The surface this binder covered on TsaE, a tRNA threonylcarbamoyladenosine biosynthesis protein from Kosmotoga, comprised a strand near the N-terminus, the adjoining sheet and the C-terminal helix. All structures and binding outcomes here were predicted by computer, not measured.

Target sequence: MERSDKTFYELGGMNEKAVRHLAFEIAKRLEGGEILLLKGDLGTGKTTFVKALAEGLRIDPDDVRSPTFTIVNTYVGRNLTLLHADLYRLSDPSEVLELDLLGLLGPETVLAVEWPELLAGFIGKNALKIELEYEDEKTRRLKLSGSYKWIERMVKDFFKKERQTKEVK

Starting binder, an 81-residue miniprotein: GYLLIGAEEDENGKNKFTVRYYDPDVENEEELDEDLKELLKKIKKFLEKYPNLKPNSPELRKIFRKITKEIREFLEEKKKQ

Structure prediction before any mutation:
């Protein structure tokens, strides 16, 4: 049983453009100290999501690489530093604790973690959890949960922006 | 389009539910298919029967999955017409 969060949203039918726009809207709400936990099978788009998030933080998305082998990569944006972790290759909670990811977190940093299962038990309610699932080749289902107060407004803004973006184009 | 279903717990521990659909072929939500709009309203009213389930609980996730399936089936039937 997952621990209860104050919010849960499910977004179905999300194509790549919509997923990128959602990541951009999340980036606009980050204030520092947030933790984003990214769950999903290989190829569902976790790293693509982080690239869009990084772009929203004024980090060149072409600089963002999967940290599967380095475990943690650090990117300095305009106002916030993005810590990008991938725990896929780890198998033991002690390995995660040695990284001290929570100790790297501060008022000017944001932590985004792919394959977060080994870390998630230590965080509890202090994260935005993002689950990506296949629907078909071109669309995903995204599940968002957490307790950050800005989540509801971010989702509302995402829906509004999707309509405005279509009208401009 | 996009289907948004969500629950947010208010200060009294009761859920406020969201059920919305974005159709890229229409200008706004008022222009959605009338049968679809009615279905979404009925679903939101149905969800209000579960004001105390935790938003990310297995129970509410199961309910959301069933609702998502029903809405998707409705949309597919409309395309066949």
């Amino acid at each position: 049983m997952e621990r209860s969060d104050k919010t849960f949203y499910e977004l179905g039918g999300m194509n790549e453009k919509a997923v990128r726009h959602l990541a951009f809207e999340i980036a606009k709400r980050l204030e520092g100290g947030e933790i984003l936990l990214l769950k999903g099978d290989l190829g569902t788009g976790k790293t693509t999501f982080v690239k869009a998030l990084a772009e929203g933080l004024r980090i060149d998305p072409d600089d963002v690489r999967s940290p599967t082998f380095t475990i943690v990569n650090t990117y300095v944006g305009r106002n916030l530093t993005l810590l990008h972790a991938d725990l896929y290759r780890l198998s033991d909670p002690s390995e995660v604790l040695e990284l001290d990811l929570l100790g790297l977190l501060g008022p000017e940093t944001v932590l985004a973690v792919e394959w977060p299962e080994l870390l998630a038990g230590f965080i509890g309610k202090n994260a935005l959890k993002i689950e990506l699932e296949y629907e078909d080749e071109k669309t995903r289902r995204l599940k968002l949960s957490g307790s950050y107060k800005w989540i509801e407004r971010m989702v509302k803004d995402f829906f509004k922006k999707e309509r405005q973006t279509k009208e401009v184009k | 389009g996009y289907l948004l279903i969500g629950a947010e717990e208010d200060e009294n521990g009761k859920n406020k539910f969201t059920v919305r659909y974005y159709d890229p072929d229409v200008e706004n939500e008022e222009e959605l298919d009338e049968d679809l709009k009615e279905l979404l309203k009925k679903i939101k009213k149905f969800l209000e029967k579960y004001p105390n389930l935790k938003p990310n609980s297995p129970e509410l996730r199961k309910i959301f999955r069933k609702i998502t399936k029903e809405i998707r089936e409705f949309l597919e039937e409309k395309k066949k017409q």

The binder's first strand paired with the target's through backbone hydrogen bonds, spanning target Lys6 to Gly12. Binder Leu4, Arg20 and Tyr22 lay against target Phe159 on one side, and the binder's second helix covered target Phe8 on the other. Each design added one mutation to the template, the best binder so far.

Once p.Ala7Glu was introduced, the binder was predicted to become weaker. Binder Ala7, in the first strand, had paired its backbone with target Phe8, and the mutant could not be placed reliably. A larger, charged side chain may have fitted poorly there.

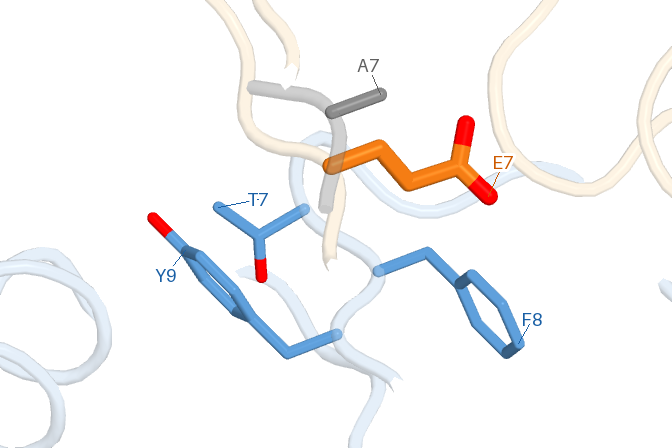
The p.Ala7Glu variant laid onto the earlier pose near target Thr7, Phe8 and Tyr9, with the old side chain gray, the new one orange and target residues blue. The close-ups each come from a single predicted structure, whose polar contacts are dashed; only those that persist from model to model count as bonds in the text.

The p.Glu8Pro variant was predicted to bind less avidly than the template. Binder Glu8 had rested against the similarly charged target Glu152. Proline removed that charge, but no dependable complex emerged. Lacking an amide hydrogen and restricting the backbone, it probably distorted the pairing strand.

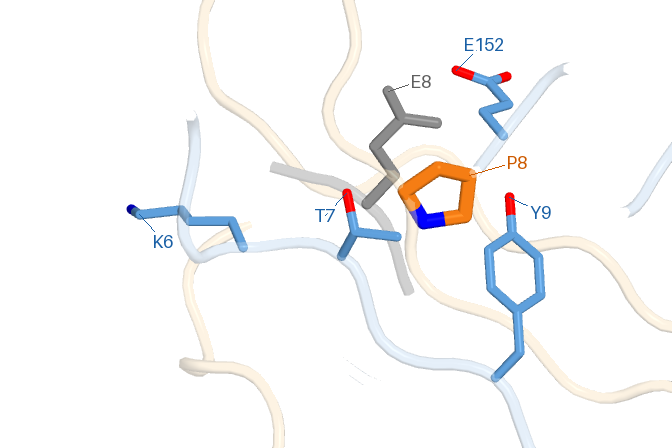
Mutation p.Glu8Pro beside target Thr7, Tyr9 and Glu152.

With p.Glu29Gln in place, recognition of the target was expected to deteriorate. Binder Glu29, in a loop, had only grazed target Phe159 and Arg163, yet the mutant's binding mode was uncertain. Such faint contacts did not explain the result.

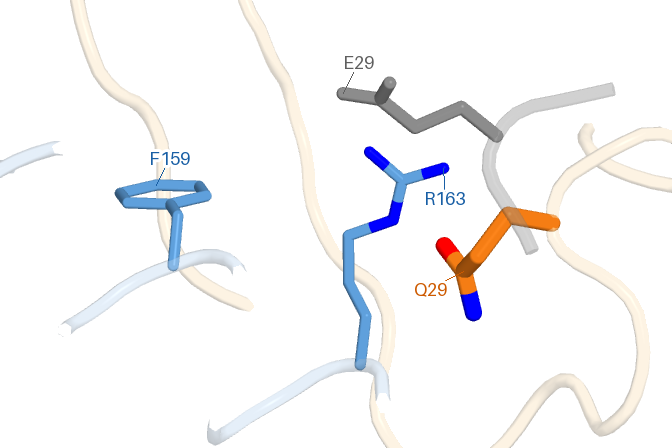
Mutation p.Glu29Gln near target Phe159 and Arg163.

With p.Tyr22Phe, predicted affinity stayed about where it was. Either ring, projecting from the binder's second strand, lay against target Phe159, Glu162 and Arg163, although binder Pro24 lost its backbone hydrogen bond to target Lys166. The hydroxyl seemed dispensable, but the template was unchanged.

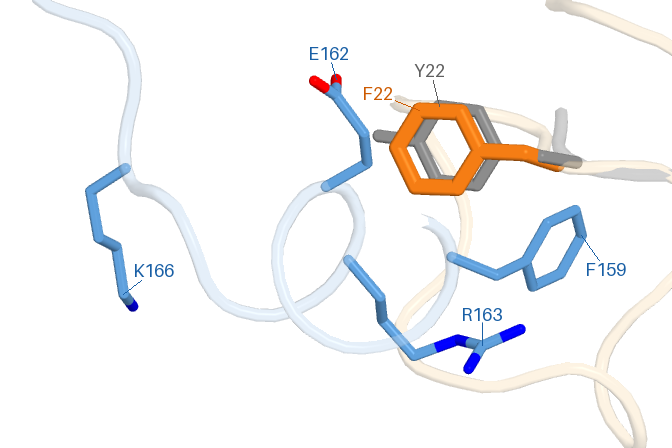
Mutation p.Tyr22Phe with target Phe159, Glu162, Arg163 and Lys166.

The effect of p.Glu9Asn was to lower computed affinity. Binder Glu9 had paired its backbone with target Lys6 and leaned against that residue, whereas the mutant found no convincing placement. Shorter, neutral asparagine presumably complemented the lysine less well.

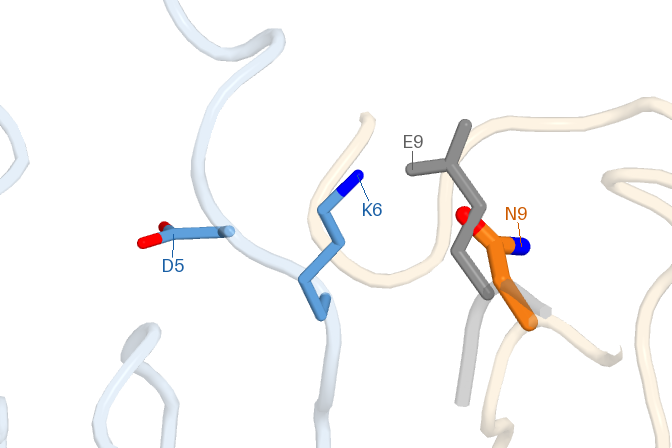
Mutation p.Glu9Asn beside target Asp5 and Lys6.

Mutation p.Gly6Met appeared to render the binder less potent in the predictions. Binder Gly6, midway along the first strand, had scarcely contacted target Phe8 and Tyr9. No trustworthy arrangement was found with methionine, perhaps because there was little room for a side chain.

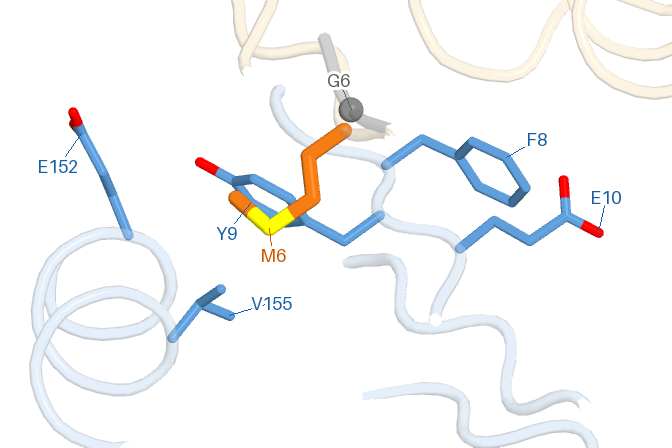
The p.Gly6Met variant laid onto the earlier pose near target Phe8, Tyr9, Glu152 and Val155.

Once p.Arg72Phe was introduced, the binder was predicted to become far tighter. In the second helix, Arg72 had formed a salt bridge with target Glu135 but sat near the positive target Arg141. Phenylalanine instead settled on target Gly12 and Gly13. Binder Glu8 also gained contact with target Tyr9, and binder Phe64 with target Glu10, although binder Arg65 now approached target Arg141. Glycines leave their backbone exposed, and covering it with a flat ring plausibly outweighed the lost salt bridge. This design became the template.

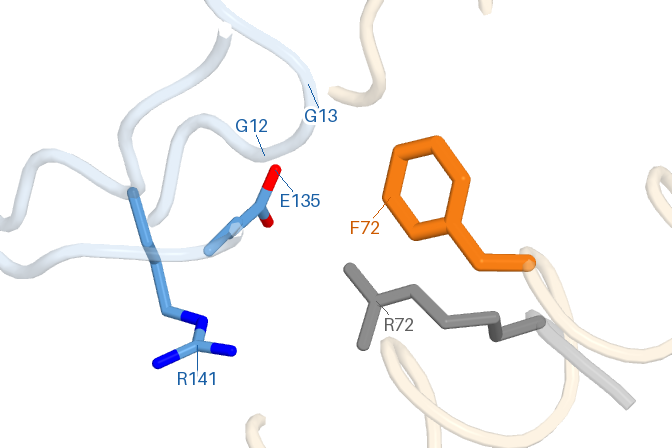
Mutation p.Arg72Phe with target Gly12, Gly13, Glu135 and Arg141.

The p.Gly1Ala variant was expected to bind far less avidly than the template. The binder's N-terminal glycine had brushed target Gly12 and Gly13; alanine brushed only Gly13, while binder Lys54 gained contact with target Ser4. These small shifts left the large penalty unexplained.

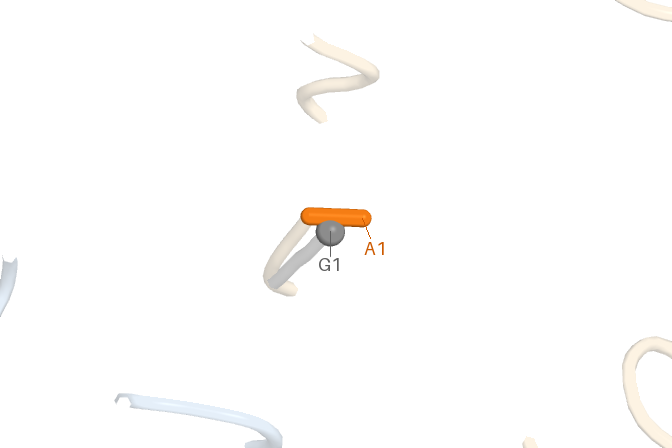
Mutation p.Gly1Ala, with no target residue close enough to be drawn.

When p.Tyr22Phe was made on the new template, recognition was expected to continue essentially unaltered. Here binder Tyr22 had also hydrogen-bonded to the backbone of target Glu162. Phenylalanine gave up that bond but still covered target Phe159, Glu162 and Arg163, again suggesting that the ring mattered more than the hydroxyl. Tyrosine stayed.

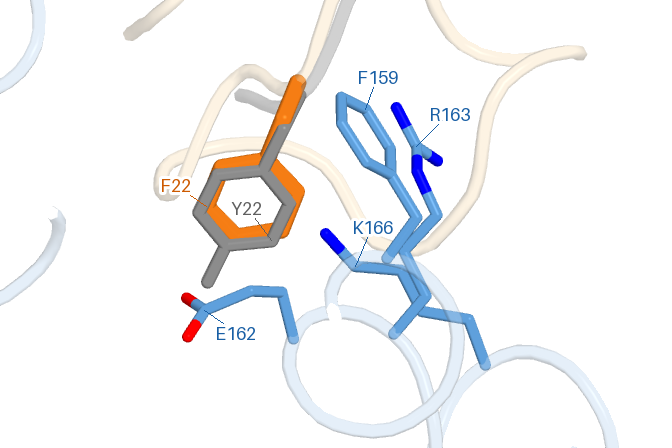
Mutation p.Tyr22Phe near target Phe159, Glu162 and Arg163.

With p.Phe72Tyr, predicted affinity fell. The added hydroxyl hydrogen-bonded to target Glu135, but the ring no longer lay on target Gly12 and Gly13. Binder Tyr2 gained a hydrogen bond to target Glu162, while binder Glu8 and Phe64 lost the contacts that had arrived with phenylalanine. Satisfying the hydroxyl may have drawn the ring off its seat.

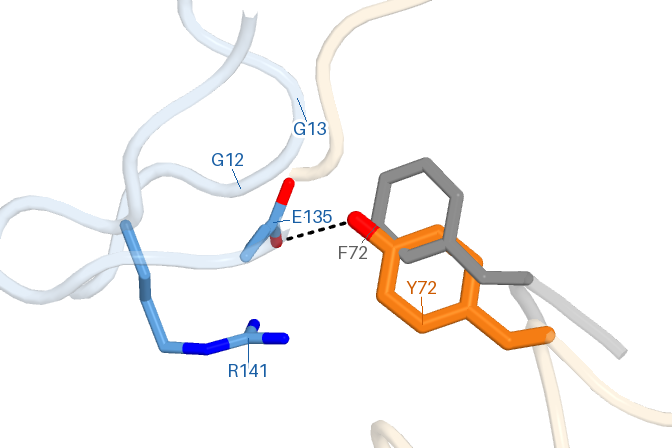
Mutation p.Phe72Tyr with target Gly12, Gly13 and Glu135.

The effect of p.Glu9Lys was to reduce computed affinity. In this template, binder Glu9 formed a salt bridge with target Lys6. Lysine preserved the backbone pairing but lost the bridge, and the binder's loop loosened: Pro55 left target Phe8, and Asn56 lost hydrogen bonds to target Asp5 and Ser145. Together with asparagine, this suggested that a negative charge suited the position.

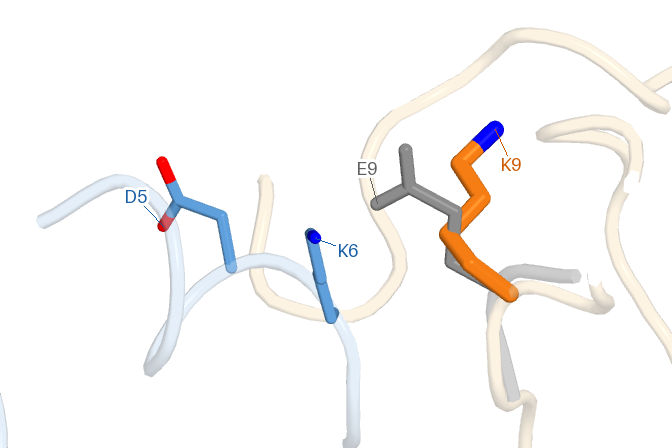
Mutation p.Glu9Lys beside target Asp5 and Lys6.

Mutation p.Ile5Leu appeared to render the binder more potent in the predictions. Both residues, in the binder's first strand, made the same backbone pairing with target Glu10, so the contacts offered no explanation. Leucine may have fitted better within the binder itself. It was carried forward in the template.

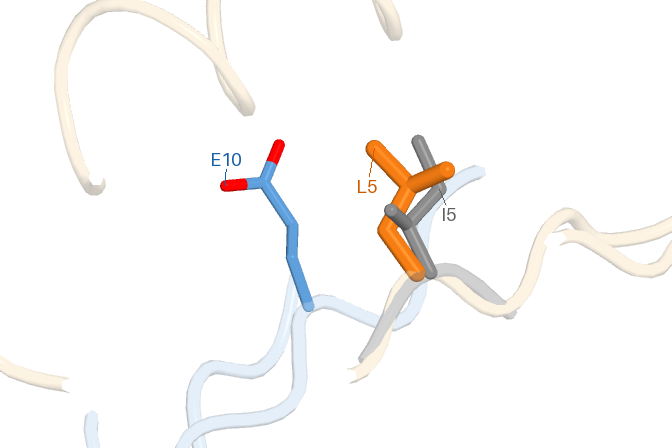
Mutation p.Ile5Leu opposite target Glu10.

Once p.Thr68Arg was introduced, the binder was predicted to become far weaker. Thr68, in the second helix, had hydrogen-bonded to target Glu10. Arginine made a salt bridge there but also pressed against target Arg141. Despite new hydrogen bonds elsewhere, binder Tyr2, Glu8 and Phe64 lost contact with target Phe158, Tyr9 and Glu10, respectively. Bulk and charge repulsion probably outweighed the bridge.

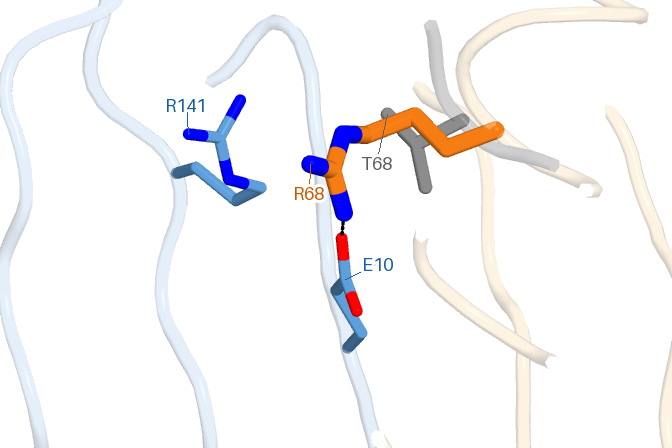
Mutation p.Thr68Arg with target Glu10 and Arg141.

The p.Phe64Glu variant was predicted to bind far less avidly than the template. Binder Phe64, on the same helix, had covered target Phe8 and Glu10, and without it the complex could not be modelled with confidence. Glutamate presumably sacrificed aromatic packing while bringing one acid close to another.

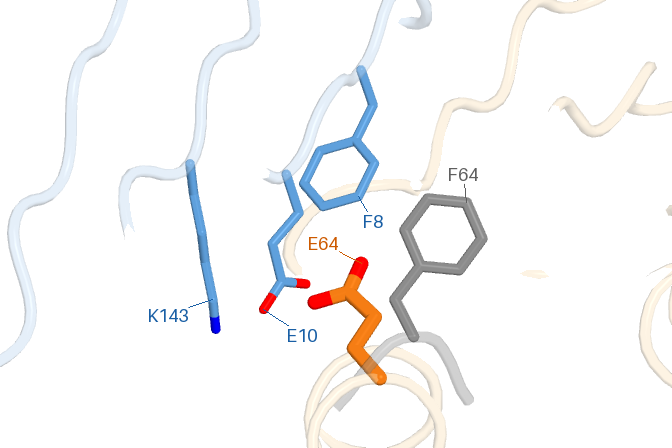
Mutation p.Phe64Glu near target Phe8, Glu10 and Lys143.

When p.Phe72Tyr was made on the template containing Leu5, recognition was expected to deteriorate. Tyrosine hydrogen-bonded to target Glu135 and the backbone of target Gly13, but again gave up the packing on the glycines. Binder Phe64 and Thr68 both lost their hold on target Glu10. New polar bonds apparently did not repay the lost fit.

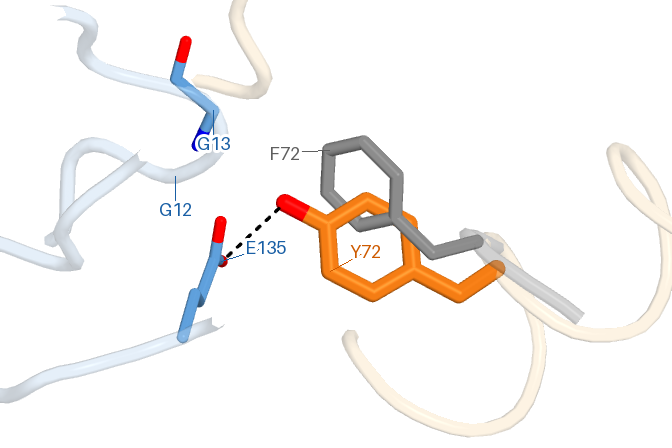
Mutation p.Phe72Tyr beside target Gly12, Gly13 and Glu135.

With p.Glu8Val, predicted affinity rose. Binder Glu8 had touched target Thr7, Tyr9 and Glu152, hydrogen-bonding to Tyr9. Valine let go of the tyrosine but kept the other contacts without repelling Glu152. Proline had also removed the charge, so the likely distinction was that branched valine favors a strand. This design became the template.

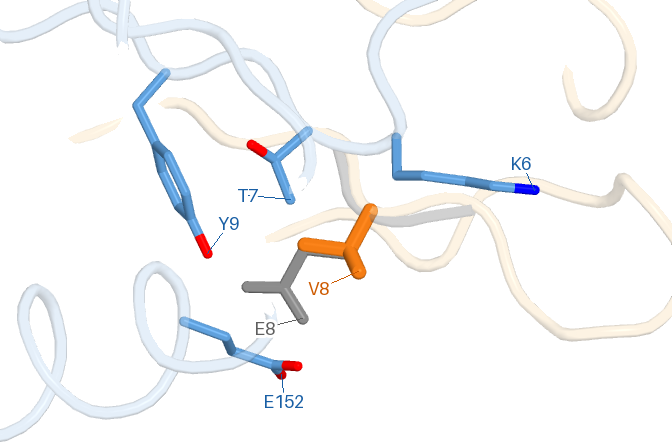
Mutation p.Glu8Val with target Thr7, Tyr9 and Glu152.

The effect of p.Arg61Lys was to lower computed affinity. Arg61, in the binder's second helix, lay on target Phe8 and, in this template, formed a salt bridge with target Glu131 despite nearby target Lys143. Lysine retained the Phe8 contact but not the bridge, and binder Asn56 lost its hydrogen bond to target Ser145. Charge alone seemed insufficient without arginine's reach and broad guanidinium group.

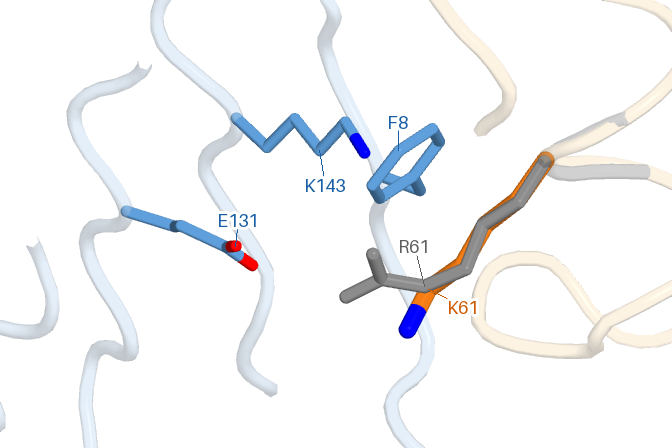
Mutation p.Arg61Lys with target Phe8, Glu131 and Lys143.

Mutation p.Arg61Ile appeared to render the binder far less potent in the predictions. Isoleucine also touched target Phe8 but could not bridge to target Glu131. Binder Val8, Pro55 and Asn56 lost packing against target Thr7, Phe8 and Asp5, respectively. Giving up both length and charge probably explained why it fared worse than lysine.

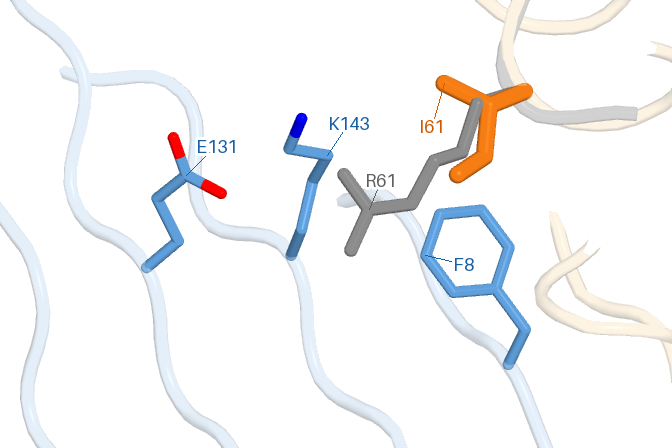
Mutation p.Arg61Ile near target Phe8, Glu131 and Lys143.

The best design carried p.Ile5Leu + p.Glu8Val + p.Arg72Phe. It had a confidently modelled interface and was predicted to bind far better than the starting binder.

Final sequence: GYLLLGAVEDENGKNKFTVRYYDPDVENEEELDEDLKELLKKIKKFLEKYPNLKPNSPELRKIFRKITKEIFEFLEEKKKQ

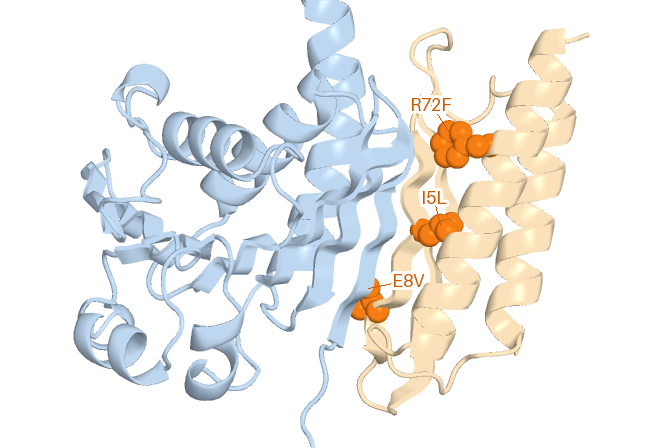
The whole final complex, with the target pale blue, the binder pale orange and side chains that differ from the start as orange spheres.

Overall, the predictions favored a binder strand paired along target Lys6 to Gly12, with leucine at binder position 5, small residues at 6 and 7, neutral valine at 8 facing target Glu152, and glutamate at 9 beside target Lys6. Against the target's C-terminal helix, binder Tyr2, Leu4 and either tyrosine or phenylalanine at 22 supplied packing. From the binder's second helix, the predictions favored Arg61 reaching target Glu131, Phe64 covering target Phe8, compact Thr68 bonding to target Glu10, and Phe72 lying on target Gly12 and Gly13. They also favored keeping binder Gly1 and Glu29, for unclear reasons. They disfavored proline in the pairing strand, bulk at its small positions, an acid at binder position 64, a long positive side chain at 68, and a hydroxyl on the ring at 72.